Biochemist: A tyrosine stands out on the helical face of our target, choline binding protein A from Streptococcus pneumoniae. Set against it is a 94-residue minibinder.

The target: GHMLDSERDKARKEVEEYVKKIVGESYAKSTKKRHTITVALVNELNNIKNEYLNKIVESTSESQLQILMMESRSKVDEAVSKFEK

The starting binder: SDEDLEEFMEALVKQPVKDVDLLSVLAKEIVKKAMKEAGGKVMSEKEIIDLLIKKMHKFRKRFLKKFKDDPKLVKQGREKYNFIIKLLKQLRDQ

The two are predicted to dock like this:
């Protein structure tokens, strides 16, 4: 109902804001020799964001929303680690 | 430097990313970094953004010329540079 819609909006915003934060930080750290790698990371983060926004839309419980928010952060952190070597 | 920013933009434009929110974040971060590099110089944020817009027009021209034989990449590059320029104009006018 209306309460779950509010929690979906909150979860969506949290996923979006974390991805935006990491994109900004990745640009700030990017150097000439790593620009291609940085942009590849941005593409990966975009894909993770879209994946989890889609899952959030389909979520039917607050507990699942919490799991999705935690998983999305984990996936973002893993992507950052993978591209930082 | 101009060369560093141009290399980043070329890498970005070559990718198929069209997400408005992520491109907006990048535009804002580009302005933020340019503001930091200007430091104690007598330049307003609007003046710095105007310089960035001029640079993006220049980068777009060079990109379109460099990749002229790849029509898909030319279309993508034109669209993405135009979008970044639009975002910078919006930031300037706030």
């Amino acid at each position: 109902g209306h309460m779950l819609d509010s929690e979906r909006d909150k979860a969506r915003k949290e996923v979006e804001e974390y991805v935006k934060k990491i994109v900004g930080e990745s640009y700030a750290k990017s150097t000439k020799k790593r620009h291609t790698i940085t942009v590849a990371l941005v593409n990966e983060l975009n894909n993770i964001k879209n994946e989890y926004l889609n899952k959030i839309v389909e979520s039917t419980s607050e507990s699942q929303l919490q799991i999705l928010m935690m998983e999305s952060r984990s996936k973002v952190d893993e992507a950052v680690s993978k591209f930082e070597k | 430097s101009d060369e560093d920013l141009e290399e980043f933009m070329e890498a970005l434009v070559k990718q198929p990313v069209k997400d408005v929110d992520l491109l907006s974040v990048l535009a804002k971060e580009i302005v933020k970094k340019a503001m930091k590099e200007a430091g104690g110089k007598v330049m307003s944020e609007k003046e710095i953004i105007d310089l960035l817009i001029k640079k993006m027009h220049k980068f777009r021209k060079r990109f379109l010329k460099k990749f002229k034989d790849d029509p898909k990449l030319v279309k993508q590059g034109r669209e993405k540079y135009n979008f970044i320029i639009k975002l910078l104009k919006q930031l300037r006018d706030q």

Structural biologist: That is the target's Tyr27. Every structure and binding outcome here is a computer prediction, based on how a model scores the interface. The residues being changed are the binder's, and the partners they touch are the target's.

Biochemist: The first round combines Glu7Leu, Phe8Val and Ala11Gln in the first helix with Glu29Leu in the second.

Structural biologist: Glu7 rests on Lys32, Phe8 on Tyr27, His35 and Val39, Ala11 on His35 and Val39, and Glu29 on Gly24 and Tyr27. The variant scores far below the start, with no reliable pose. Losing the phenyl ring may contribute, but blame cannot be divided.

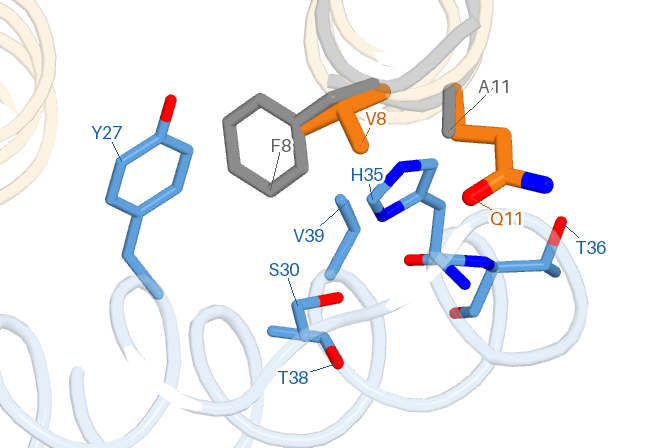
Phe8Val and Ala11Gln overlaid on the earlier pose near Tyr27, His35 and Val39, with old side chains gray, new ones orange and target residues blue. These views use one predicted model apiece and draw its polar contacts as dashes; the text goes by what most predictions agree on, which may be fewer bonds.

Biochemist: What about Phe8Met alone?

Structural biologist: It replaces the ring lying among Tyr27, His35 and Val39. Predicted affinity is much lower, and the model cannot place the binder confidently. Flexible methionine probably cannot mimic a flat aromatic face.

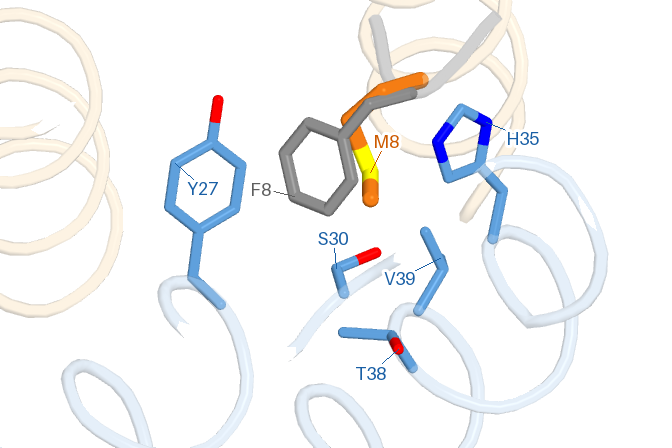
Phe8Met near the target's Tyr27, His35 and Val39.

Biochemist: And Phe8Ile?

Structural biologist: The same ring contacts are at stake, and the change is strongly disfavored by the calculation. No dependable pose emerges. Isoleucine is hydrophobic too, so shape seems to matter beyond greasiness.

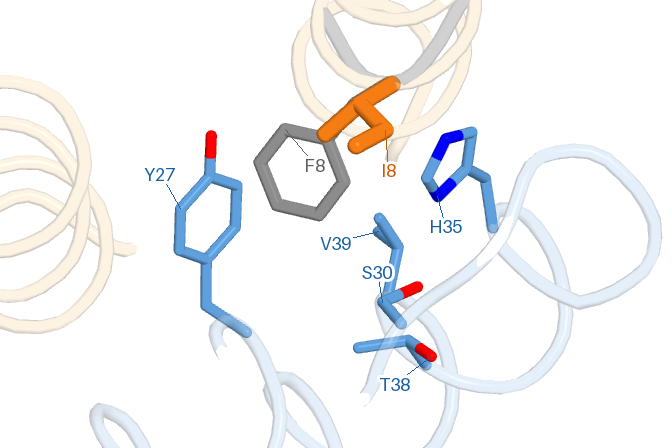
Phe8Ile overlaid on the earlier pose beside Tyr27, His35 and Val39.

Biochemist: Next come Leu5Val, Val17Ile, Leu22Val and Lys33Met.

Structural biologist: Leu5 grazes Tyr27, and Val17, in the loop, meets Asn43. In the second helix, Leu22 touches Asn46 and Lys33 touches Tyr27. The set is far inferior by the score and leaves the pose uncertain. Shortening the leucines could loosen packing, though no change is isolated.

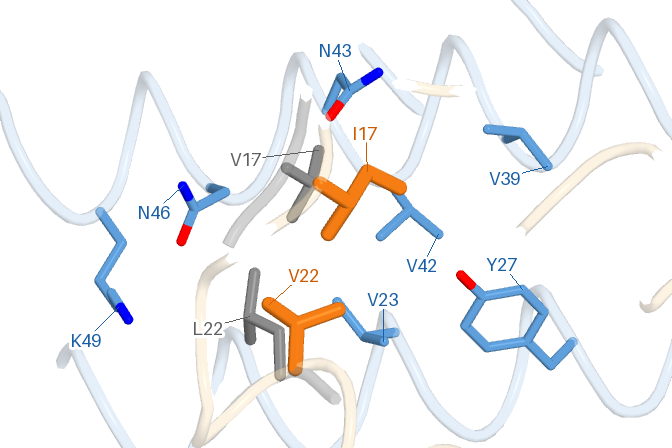
Leu22Val and Val17Ile near Val42, Asn43 and Asn46.

Biochemist: How does Leu22Phe fare?

Structural biologist: Leucine lies against Asn46, and replacing it is predicted to impair binding. The ring keeps Asn46 and reaches Val42, and binder Asp4 settles against His35, but binder Val17 loses Asn43. The extra bulk may displace the loop.

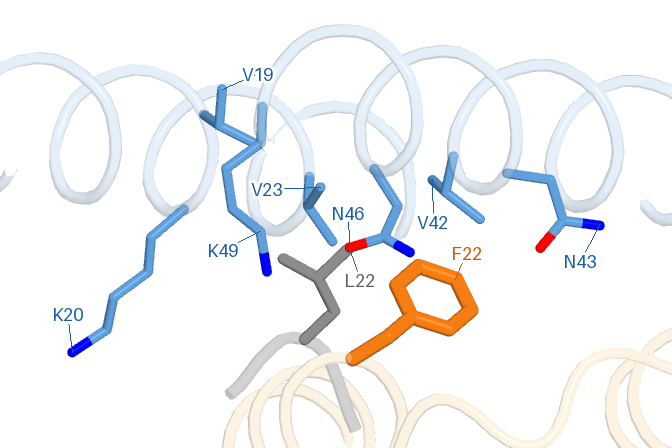
Leu22Phe among Val19, Val23, Val42 and Asn46.

Biochemist: What happens with Gln15Leu, in the loop?

Structural biologist: Gln15 leans on Val39. The variant scores below the start. Leucine still touches Val39, while binder Ala11 loses His35. Perhaps this spot, near Asn43, suits a polar tip.

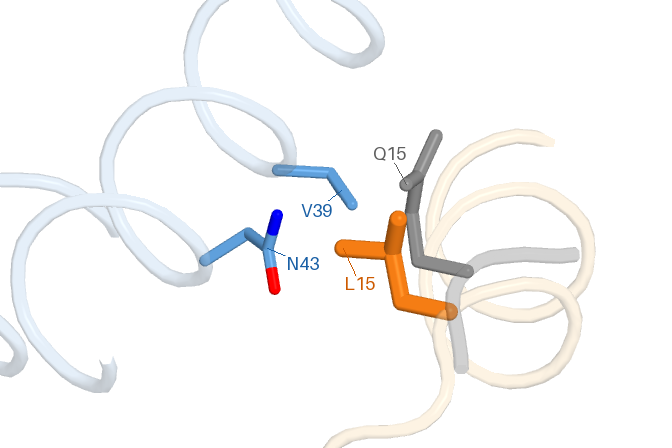
Gln15Leu beside Val39 and Asn43.

Biochemist: Now Phe8Trp, Gln15Asn, Asp21Phe and Leu26Val together.

Structural biologist: Phe8 sits in its Tyr27, His35 and Val39 niche, Gln15 touches Val39, Asp21 lies near the like-charged Glu16, and Leu26 covers Val23 and Tyr27. Predicted affinity is far lower, without a trustworthy pose. Tryptophan may be too large, but the accompanying changes leave that open.

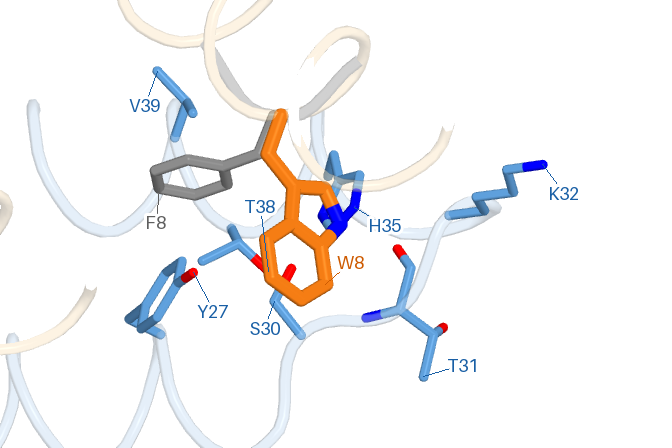
Phe8Trp overlaid on the earlier pose near Tyr27, His35 and Val39.

Biochemist: And Glu7Asp, Phe8Val, Ala11Gly and Leu26Gln?

Structural biologist: The original residues cover Lys32, His35, Val39, Tyr27 and Val23 between them. The calculation heavily disfavors this set and finds no settled arrangement. Plausibly it strips away too much nonpolar surface, and glycine may also weaken the helix.

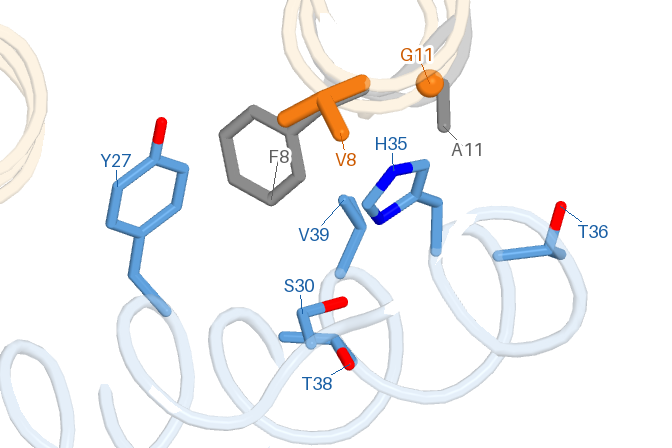
Phe8Val and Ala11Gly overlaid on the earlier pose near Tyr27, His35 and Val39.

Biochemist: What does Leu22Glu do?

Structural biologist: It swaps the leucine against Asn46 for an acid, and scores far below the start, still the current lead. The binder's placement becomes doubtful. A carboxylate is probably costly to bury near the target's Val19, Val23 and Val42.

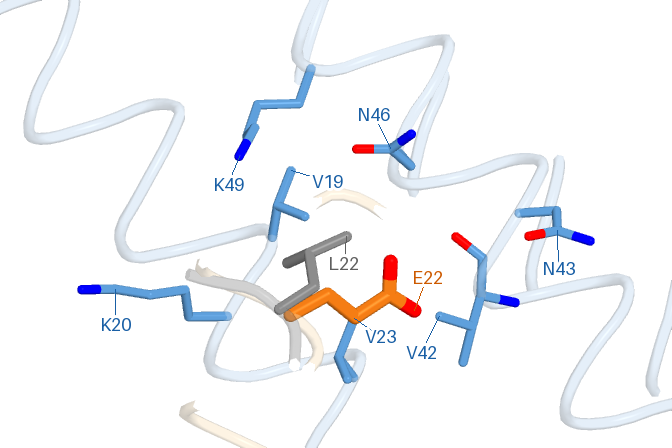
Leu22Glu overlaid on the earlier pose near Val19, Val23, Val42 and Asn46.

Biochemist: How about Lys33Arg?

Structural biologist: The binder's Lys33 lies against Tyr27. Arginine is superior by the score, and this becomes the current lead. It retains that packing and hydrogen bonds to the backbone of Tyr27, Ala28 and Ser30. Its guanidinium group can probably span carbonyls at this helix end better than lysine's amine. Elsewhere, binder Asp4 packs on His35, Pro16 on Asn43 and Leu22 on Val19, while Ala11 leaves His35.

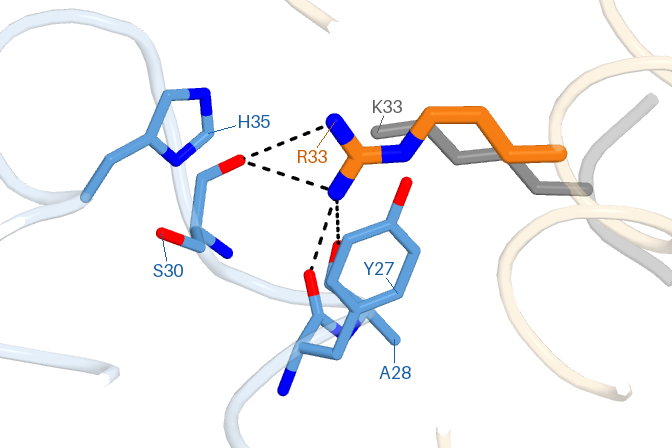
Lys33Arg beside Tyr27, Ala28 and Ser30.

Biochemist: On that background come Met56Leu, Phe59Leu, Lys61Asp and Phe83Lys.

Structural biologist: These positions, in the third and fourth helices, make no lasting contact with the target. The set is predicted to improve binding and carries forward as the current lead. The new residues stay off the interface too. However, binder Gln15 gains Ala40 and Asn43, Glu3 shows its salt bridge to Lys32, and Asp21 no longer crowds Glu16. Binder Asp4 loses a backbone hydrogen bond with His35, and Arg33 its bond to Ala28. The effect is presumably indirect, through the fold, and no single change earns the credit.

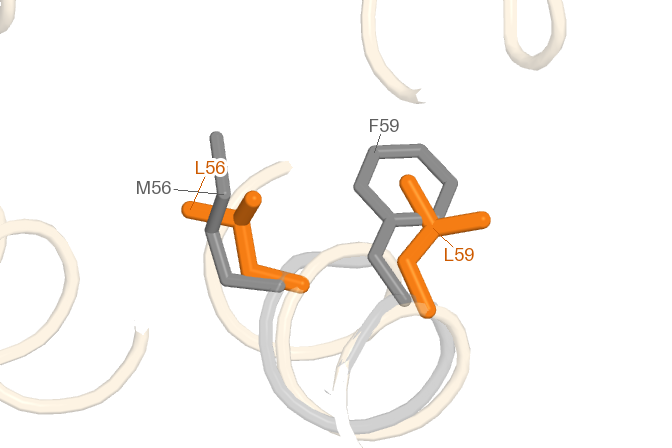
Met56Leu and Phe59Leu, with no target residue close enough to draw.

Biochemist: What about Leu12Phe, Gln15Lys, Pro16Ala and Asp19Glu?

Structural biologist: Leu12 touches Val39. Gln15 touches Val39 and Ala40 and hydrogen bonds to Asn43, Pro16 rests on Asn43, and Asp19 pairs with Lys49. The variant is greatly inferior by the score to the current lead, with no credible pose. The loop may lose its shape, though the helix change could also be responsible.

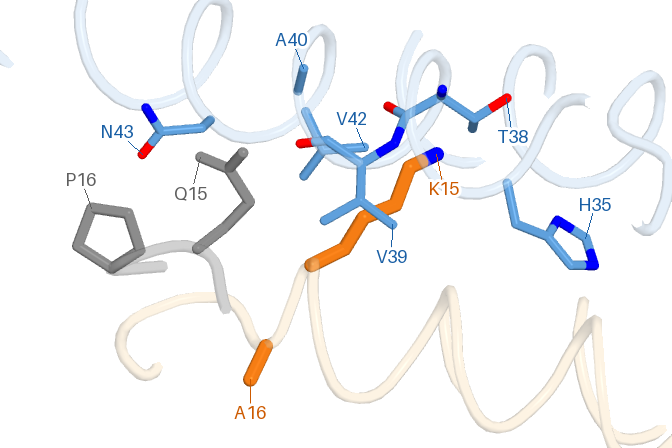
Gln15Lys and Pro16Ala overlaid on the earlier pose near Val39, Ala40 and Asn43.

Biochemist: And Phe8Ser, Leu12Trp, Pro16Thr and Ile30Trp?

Structural biologist: Phe8 and Leu12 share Val39, Phe8 also meets His35 and joins Ile30 on Tyr27, and Pro16 contacts Asn43. Predicted affinity is drastically lower, and the docking is unresolved. Added bulk nearby apparently cannot make up for the missing phenylalanine.

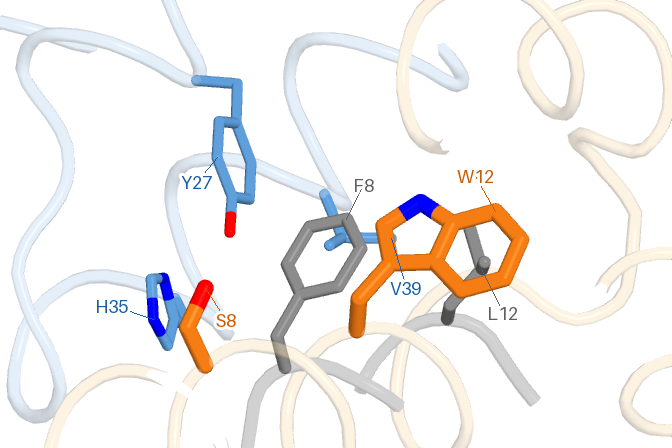
Phe8Ser and Leu12Trp overlaid on the earlier pose near Tyr27, His35 and Val39.

Biochemist: Then there are Gln15Ala, Ile30Leu, Arg33Asp and Lys65Glu.

Structural biologist: Gln15 spans Val39, Ala40 and Asn43, and Ile30 and Arg33 flank Tyr27, with Arg33 bonding to the Tyr27 and Ser30 backbone. Lys65 has no stable partner. The combination scores below the current lead. Ala15 only brushes Val39. Leu30 and Asp33 still touch Tyr27, and Asp33 hydrogen bonds to it, but the backbone bonds vanish. The first helix also sheds contacts with Lys32, His35 and Val39. Those losses together probably explain it.

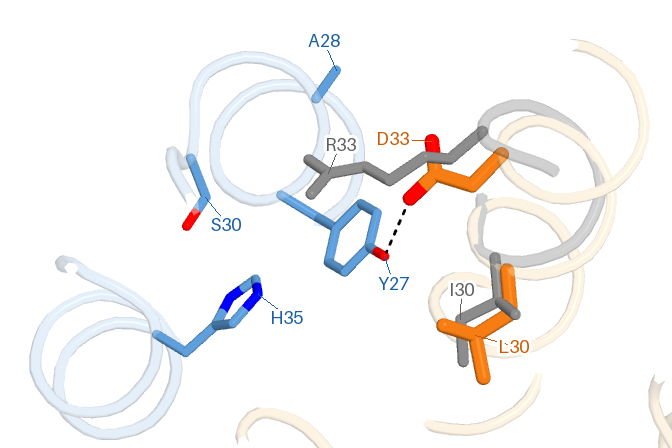
Arg33Asp and Ile30Leu near Tyr27, Ala28 and Ser30.

Biochemist: What does Leu12Phe do by itself?

Structural biologist: Leucine packs against Val39, and the swap is predicted to impair binding severely. Phenylalanine still meets Val39, and binder Val17 gains Asn46, but Gln15 loses its packing on Ala40 and Asn43, Asp4 loses its Lys32 backbone bond, and Asp21 nears Glu16 again. The ring may wedge the interface out of register. It could also account for the earlier combination containing it.

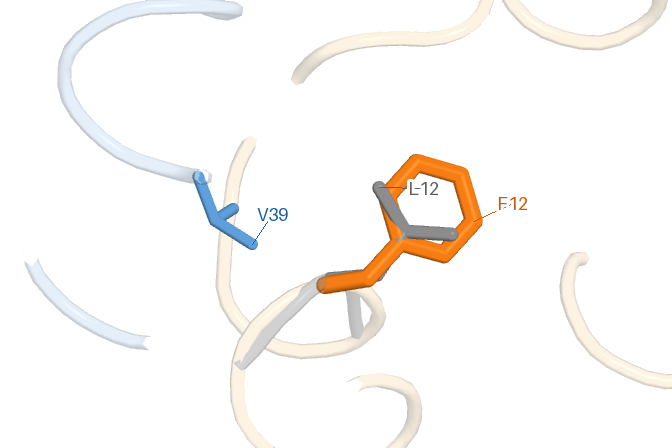
Leu12Phe beside the target's Val39.

Biochemist: And Glu3Gln, Glu7Phe, Leu12Met and Val25Phe?

Structural biologist: Glu3 forms a salt bridge with Lys32, Glu7 touches Lys32 and His35, Leu12 touches Val39, and Val25 lies on Lys20 and Val23. This round is disfavored by the calculation. Gln3 scarcely reaches Lys32, Phe7 lies on the target's Lys32 and Lys33, and Met12 and Phe25 keep their partners. Despite new contacts with His35, Thr36 and Asn46, the loop loses packing on Val42 and Asn43. That and the missing salt bridge are plausible causes.

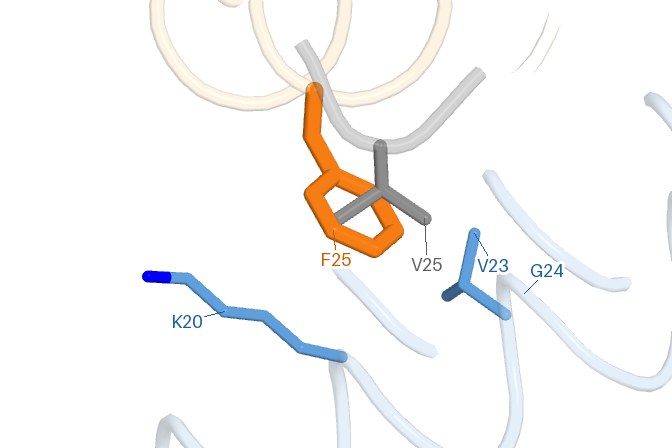
Val25Phe near Lys20, Val23 and Gly24.

Biochemist: Which design is best overall?

Structural biologist: The one carrying Lys33Arg, Met56Leu, Phe59Leu, Lys61Asp and Phe83Lys. It scores far above the start, with a confidently predicted interface.

Its sequence: SDEDLEEFMEALVKQPVKDVDLLSVLAKEIVKRAMKEAGGKVMSEKEIIDLLIKKLHKLRDRFLKKFKDDPKLVKQGREKYNKIIKLLKQLRDQ

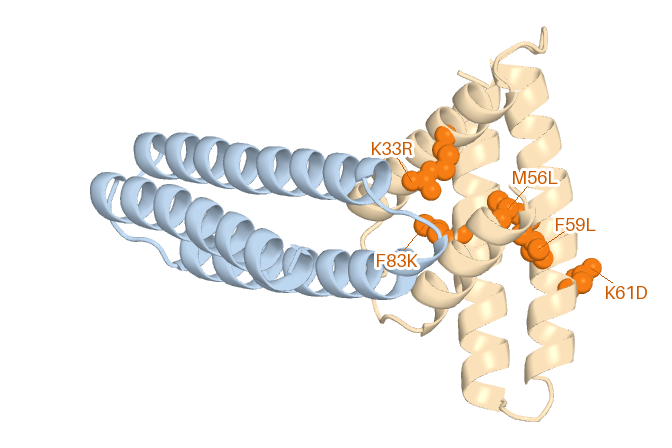
The final complex, with the target pale blue, the binder pale orange and side chains that differ from the start as orange spheres.

Biochemist: So what does this target want from a binder?

Structural biologist: The predictions favor a closely fitted nonpolar center: phenylalanine at binder position 8 against Tyr27, His35 and Val39, leucine at 12 on Val39, and leucine at 22 near Val19, Val23 and Asn46. Binder Val25, Leu26 and Ile30 extend that surface over Val23 and Tyr27, though none is tested alone.

Around it, they favor arginine at 33 for the backbone near Tyr27, and glutamine at 15 beside Asn43. Acids at 3 and 19 pair with the target's Lys32 and Lys49, with less direct evidence for their value. Positions away from the interface can matter too. The calculations advise against methionine or isoleucine at 8, phenylalanine at 12 or 22, leucine at 15, and a negative charge at 22.